# Side-chain replacements in a minibinder for an archaeal HTH-type transcriptional regulator

The target is an HTH-type transcriptional regulator from Archaea.

Target sequence: MEGEASNRDIRRHIINACIQWARIKGYSDSAGYLRGLAISAKDPVTLDELVQDTGYSKSTVSLNMNQLKNLGLVKRVVIPGDKRHLYAPITDPETIKTNMLDAITKEVQLFCEALNKTESDILAGRDDAKYLLERIASLRQSYEMGKKAIDFLRKQSLDEIKESLE

Starting binder sequence: SILDEFVELLKEIRDLARKLRKDPPVGPIVGLVVNLLSQLVDLAYLIVDNDPPKYTKEARETIKEIEETLEKMEKEN

Here is the predicted structure of the unmutated complex.
Amino acid sequence: MEGEASNRDIRRHIINACIQWARIKGYSDSAGYLRGLAISAKDPVTLDELVQDTGYSKSTVSLNMNQLKNLGLVKRVVIPGDKRHLYAPITDPETIKTNMLDAITKEVQLFCEALNKTESDILAGRDDAKYLLERIASLRQSYEMGKKAIDFLRKQSLDEIKESLE
Amino acid sequence: SILDEFVELLKEIRDLARKLRKDPPVGPIVGLVVNLLSQLVDLAYLIVDNDPPKYTKEARETIKEIEETLEKMEKEN
Repeated sequence: MEGEASNRDIRRHIINACIQWARIKGYSDSAGYLRGLAISAKDPVTLDELVQDTGYSKSTVSLNMNQLKNLGLVKRVVIPGDKRHLYAPITDPETIKTNMLDAITKEVQLFCEALNKTESDILAGRDDAKYLLERIASLRQSYEMGKKAIDFLRKQSLDEIKESLE
Repeated sequence: SILDEFVELLKEIRDLARKLRKDPPVGPIVGLVVNLLSQLVDLAYLIVDNDPPKYTKEARETIKEIEETLEKMEKEN
């Protein structure tokens, strides 16, 4: 399976939608396929089951499942007494929203810290780096909008937004 | 209302995108800005799927303008 589920697979429409999602987002077809298999599975899936279903190498499956986990689209499942790496999809819209907000928060924190350190270095050094101060201000403006959006959306549940429409 | 506050947030993001397109940051920074604002657009679309048609129309038009502005910024830089 190199990009689309077979025509006879009962799961094919879910899998194909996930592959198209991956293409839109700039991820690999493999990430989309694996997400689709996780969503379609009755129970949490092992890496070995995903290897068998796809024919991908174990390293490819492991890498893509870790990517999906970091994106907040699958989660590691731990069953007491079971040492296998089990994965389940995350499908709850509130959980997906929270995970997306967490990822944006980490990005904003990372870059705001880098911008602050760069600004401090410029202010302690020569003023011939003045052009960077203007670039820092421009980029900071975008991250401040990101912070504002994060603060607003994190405080609101999807249920509260729906109720306000009544 | 919460919906009115959400629409105002979208308009602020739109106004920021319009401003940045008019006076864009240097090329390597454009990609970071587009990526950040595109993630906010994705969240906005997640929210609007269940709104009444009237409020959904204004929100969707605003989100669409943000997307178009970001696309133009990326092409122009």

Every structure and every effect on binding described here comes from computation rather than experiment.

## E5W + L20Y

What happens when Glu5 and Leu20, in the binder's first helix, both become aromatic?

Prediction: E5W + L20Y is expected to weaken binding. In the starting design, Glu5 rests against the target's Phe152 and Leu20 grazes its Ser142. The variant cannot be placed reliably on the target, so contacts do not show which replacement is responsible. The starting sequence remains the working design.

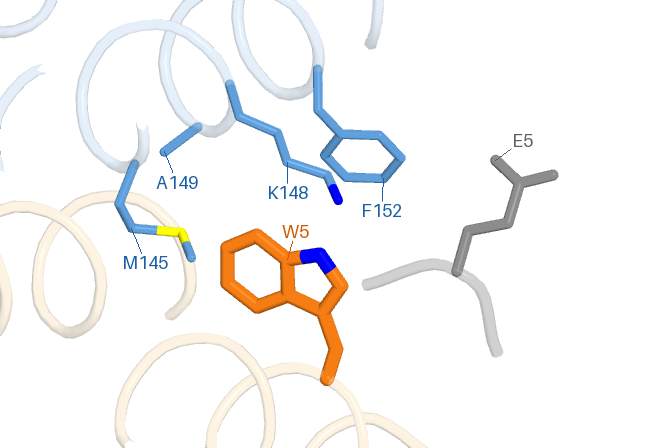
E5W laid onto the earlier pose, with the old side chain gray, the new one orange, and target residues Met145, Lys148, Ala149 and Phe152 blue. Throughout, dashed lines are the polar contacts of just the one model drawn; only those that persist from model to model count as bonds in the text.

## P25N

How does asparagine compare with Pro25, in the loop after the binder's first helix?

Prediction: P25N is predicted to strengthen binding greatly. Proline only brushes the target's Ser138, whereas asparagine lies against its Glu134. Binder residues Lys19 and Asp23 gain hydrogen bonds to the target's Gln141 and Ser138, respectively, and binder Pro28 takes over from Val26 against target Arg135. Removing proline's rigid ring may let the whole loop settle more favorably. This variant becomes the working design.

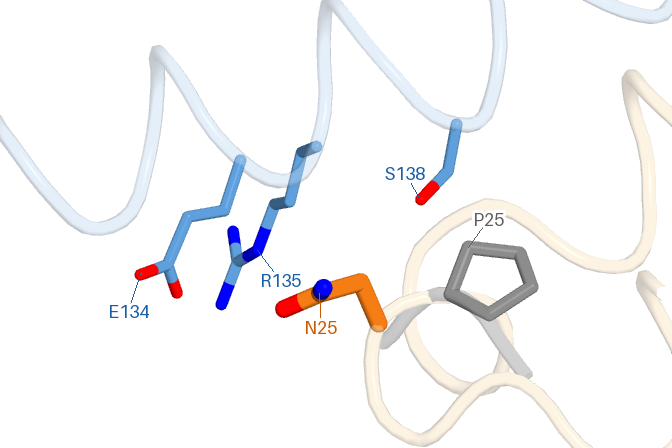
P25N with target residues Glu134, Arg135 and Ser138.

## S38G

What does glycine do in place of Ser38, in the binder's second helix?

Prediction: With S38G, the modelled interface deteriorates sharply. Ser38 has no consistent contact with the target, and the variant has no dependable bound arrangement, so a lost contact does not explain the result. Glycine's flexibility may destabilize a helix that carries much of the binding surface. Ser38 stays.

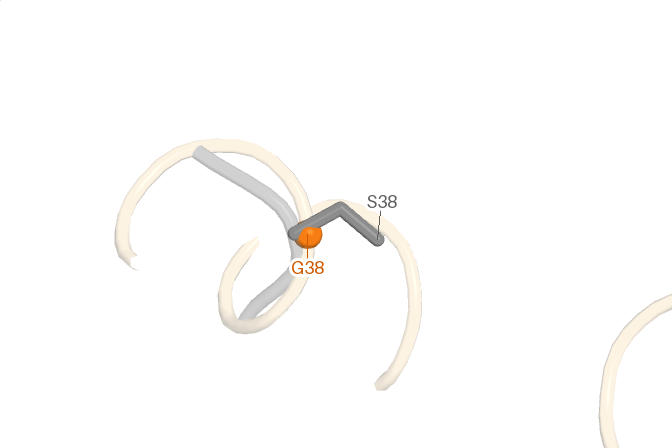
S38G, with no target residue near enough to be drawn.

## D42G + N50T

How does the binder fare with glycine at 42 and threonine at 50, both in its second helix?

Prediction: D42G + N50T is predicted to bind much more weakly. Asp42 forms a salt bridge with the target's Lys25, while glycine only skims that lysine and Met100. Asn50 sits against target Pro93, while threonine makes glancing contact with target Leu158 and Lys162. Binder Leu40 does gain contact with target Gly146. The lost charge pair, a looser helix or the change at 50 could each contribute. Neither replacement is kept.

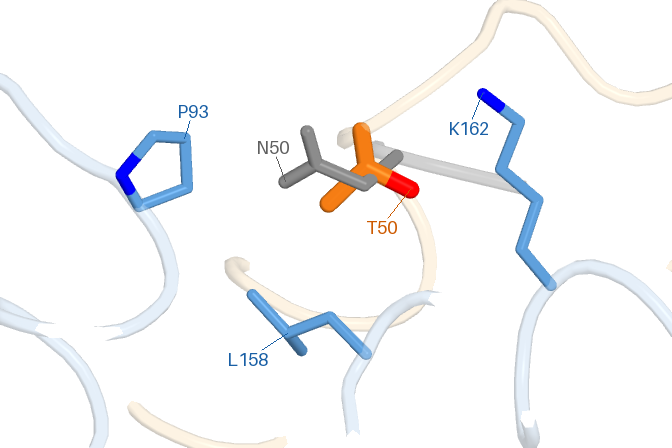
N50T with target residues Pro93, Leu158 and Lys162.

## N25S + Y55P

What follows from serine at binder loop position 25 and proline at 55, in the third helix?

Prediction: N25S + Y55P is expected to hurt badly. Beforehand, Asn25 touches the target's Glu134 and Tyr55 its Leu165; afterward, the binder's placement is uncertain. Proline lacks the backbone hydrogen that a helix relies on, making it a plausible cause, although serine may share the blame. The working design is unchanged.

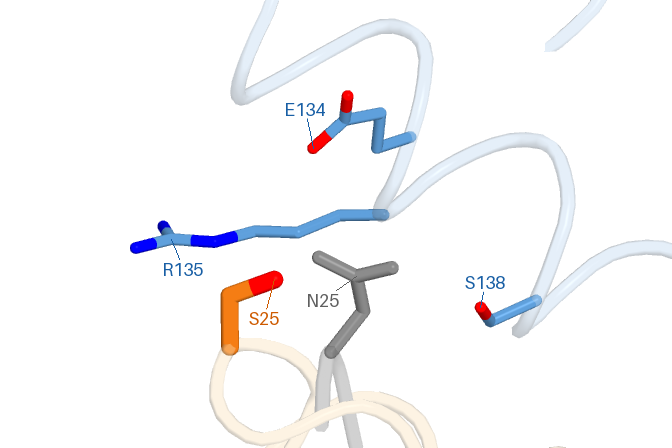
N25S laid onto the earlier pose, with target residues Glu134, Arg135 and Ser138.

## V33L + Y55D

What if the binder's second-helix Val33 becomes leucine while Tyr55 becomes aspartate?

Prediction: V33L + Y55D is predicted to weaken binding greatly. Val33 lightly touches the target's Leu139 and Ser142, and Tyr55 leans on its Leu165. No trustworthy complex emerges for the variant. Aspartate would put a charge where a ring meets a nonpolar surface. Both variants lacking Tyr55 fare poorly, which suggests that it matters, but neither isolates it. The pair is set aside.

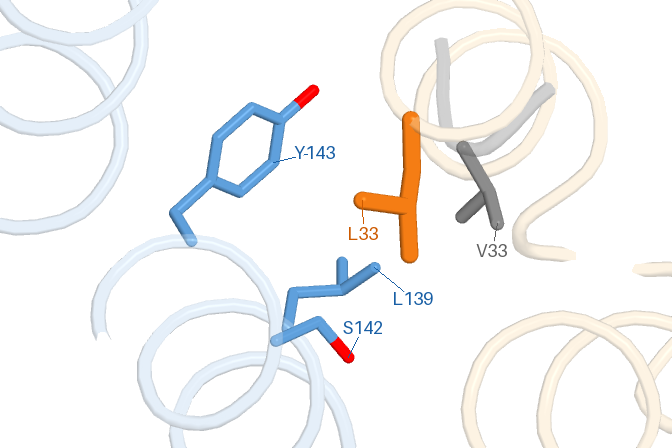
V33L with target residues Leu139, Ser142 and Tyr143.

## Q39M

How does methionine compare with Gln39 in the binder's second helix?

Prediction: Q39M leaves predicted binding about the same. Glutamine lies against the target's Ile104 and hydrogen-bonds to its Glu107, while methionine keeps only the Ile104 contact. The hydrogen bond may add little, or nonpolar packing may make up for it. The working design retains Gln39.

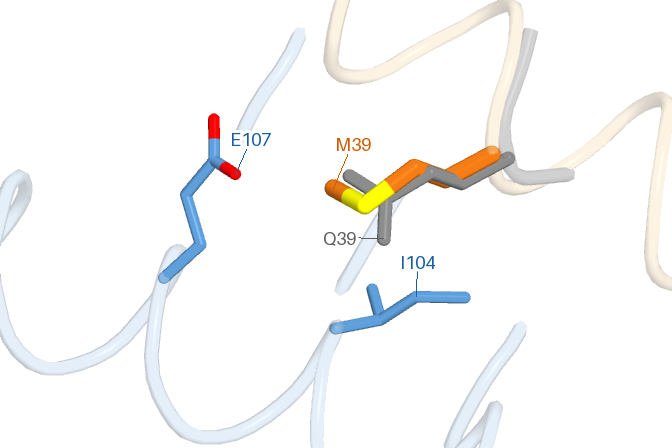
Q39M with target residues Ile104 and Glu107.

## I29W

What is the effect of tryptophan in place of the binder's loop residue Ile29?

Prediction: I29W is expected to make little difference. Isoleucine contacts the target's Arg135, Ser138 and Leu139, and tryptophan exchanges Ser138 for Leu132 and Ile136. Binder Asn25 and Val33 also gain contact with target Arg135 and Ser142, respectively. The contacts do not explain why this wider reach brings no benefit. Ile29 stays.

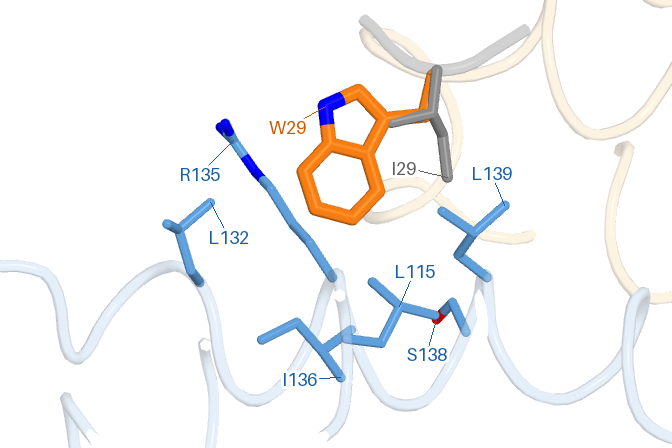
I29W with target residues including Leu132, Arg135, Ile136 and Leu139.

## I29F

What about phenylalanine at the same position?

Prediction: With I29F, the modelled interface is about as good as the working design's. The ring keeps isoleucine's contacts with target Arg135 and Leu139 but not Ser138, and binder Asn25 and Val33 make the same gains as with tryptophan. Isoleucine apparently supplies enough hydrophobic surface, and it is retained.

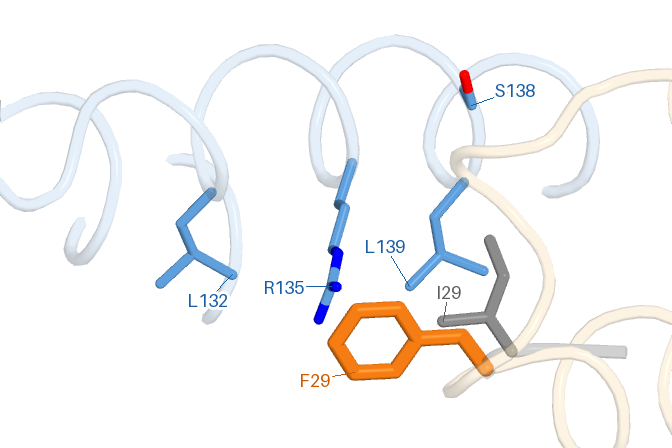
I29F with target residues Leu132, Arg135, Ser138 and Leu139.

## E5K + D51I

What happens when binder Glu5 becomes lysine and Asp51, in the loop before the third helix, becomes isoleucine?

Prediction: E5K + D51I is predicted to bind more tightly. Lysine rests on the target's Phe152, as glutamate does. Asp51 hardly reaches target Ile161 and Lys162, whereas isoleucine settles against Ile161, a natural nonpolar pairing. Binder Ile2 gains contact with target Glu160 and binder Asn50 with target Leu158, while binder Leu43 loses target Ile104. This variant alone cannot divide the credit. Both replacements enter the working design.

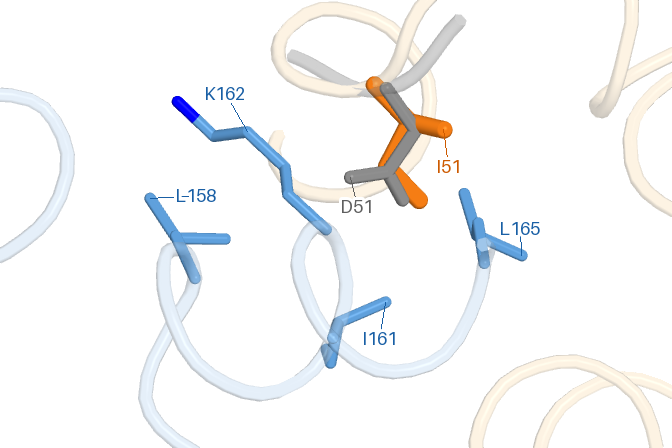
D51I with target residues Leu158, Ile161, Lys162 and Leu165.

## K5E

What if binder position 5 returns to glutamate while Ile51 remains?

Prediction: K5E has no appreciable effect on computed binding. Either side chain lies against the target's Phe152, probably through its carbon stem, so the sign of the charge seems unimportant. This points to D51I as the source of the preceding gain. The working design keeps Lys5.

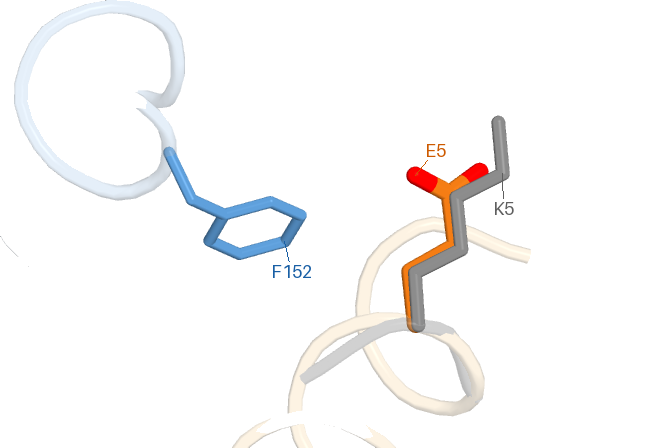
K5E with target residue Phe152.

## L43Y

How does tyrosine fare in place of Leu43 in the binder's second helix?

Prediction: L43Y is expected to hurt. Both side chains contact the target's Lys97, Met100, Leu101 and Leu153, and tyrosine adds a hydrogen bond to Lys97. However, binder Ile47 shifts from target Leu153 and Leu158 to Ile161. The larger ring may crowd this mostly nonpolar site, disturbing neighboring packing at a cost the hydrogen bond cannot repay. Leu43 stays.

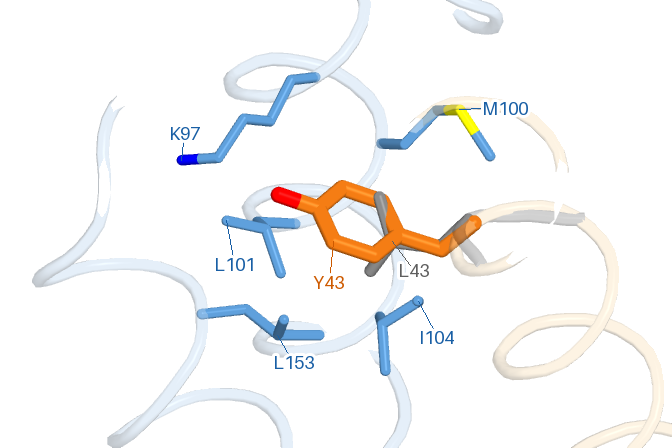
L43Y with target residues Lys97, Met100, Leu101, Ile104 and Leu153.

## N50E

What does a negative charge do at binder position 50, at the end of the second helix?

Prediction: N50E is predicted to bind about as tightly as the working design. Asparagine touches the target's Pro93 and Leu158, and glutamate keeps only Pro93. That Leu158 contact therefore appears dispensable. The replacement is not carried forward.

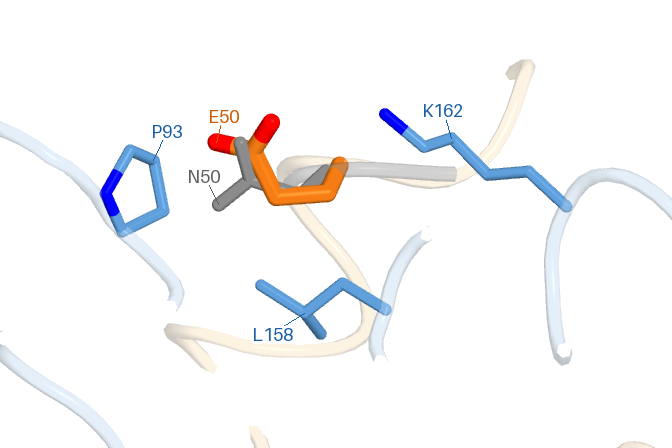
N50E with target residues Pro93, Leu158 and Lys162.

## K5L + V33M

What comes of pairing leucine at binder position 5 with methionine at 33?

Prediction: With K5L + V33M, the modelled interface neither improves nor deteriorates noticeably. Leucine, like lysine, meets the target's Phe152. Valine only brushes target Leu139 and Ser142, while the longer methionine reaches Ser138 and Leu139. Both positions seem tolerant, although opposing effects could be cancelling. Neither replacement is adopted.

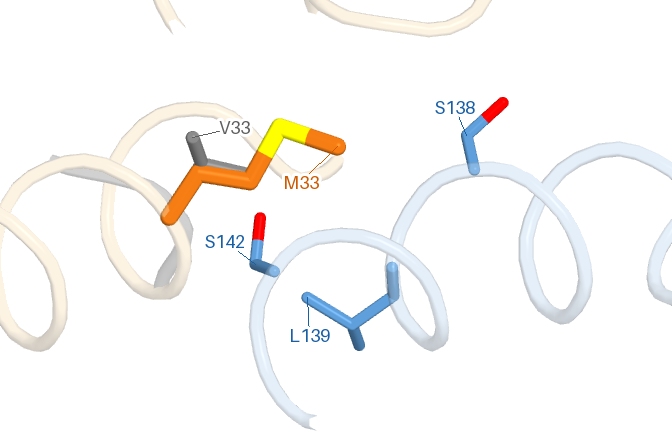
V33M with target residues Ser138, Leu139 and Ser142.

## Q39K

How does lysine compare with the binder's Gln39?

Prediction: Q39K is expected to leave binding essentially unchanged. Contact with the target's Ile104 persists, and the hydrogen bond to its Glu107 becomes a salt bridge. The cost of drawing the charges out of water may offset their attraction. Gln39 remains.

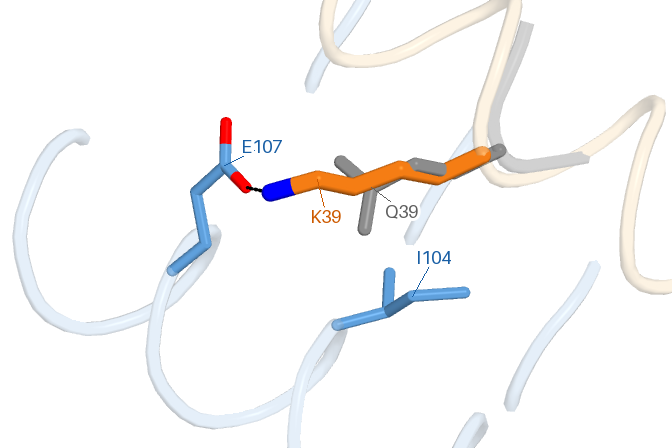
Q39K with target residues Ile104 and Glu107.

## E5K + P25N + D51I

The best design overall carries E5K + P25N + D51I. It is predicted to bind far more tightly than the starting design, and its interface is modelled with confidence.

Final binder sequence: SILDKFVELLKEIRDLARKLRKDPNVGPIVGLVVNLLSQLVDLAYLIVDNIPPKYTKEARETIKEIEETLEKMEKEN

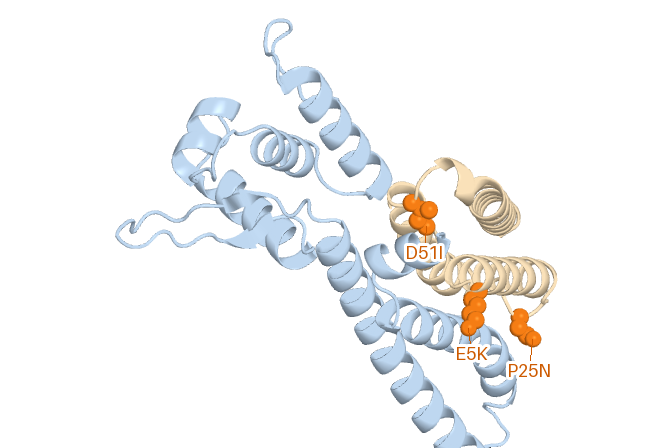
The final complex, with the target pale blue, the binder pale orange and the side chains of E5K + P25N + D51I as orange spheres.

## What does this target want from a binder?

The predictions favor a largely nonpolar helical face. Binder Phe6, Leu9, Ile13 and Leu16 cover the target's Met145, Ala149 and Phe152, while binder Leu32, Leu36, Leu40, Leu43 and Ile47 meet a surface that includes Met100, Ile104, Phe111, Tyr143 and Leu153. Of these binder positions only 43 is varied, and leucine suits it better than tyrosine. Binder Glu12 and Asp42 add salt bridges to target Lys148 and Lys25.

The predicted gains lie in the binder's loops: asparagine rather than proline at 25, beside target Glu134, and hydrophobic isoleucine rather than aspartate at 51, against target Ile161. Binder positions 5 and 39 accept charged or nonpolar side chains, and 29 accepts several hydrophobic ones without rewarding extra bulk.

The predictions argue against glycine at binder position 38, even though it lacks a steady target partner. Less certainly, because the evidence comes from paired replacements, they favor keeping the acidic Asp42 and the aromatic Tyr55, and keeping proline out of position 55 in the third helix.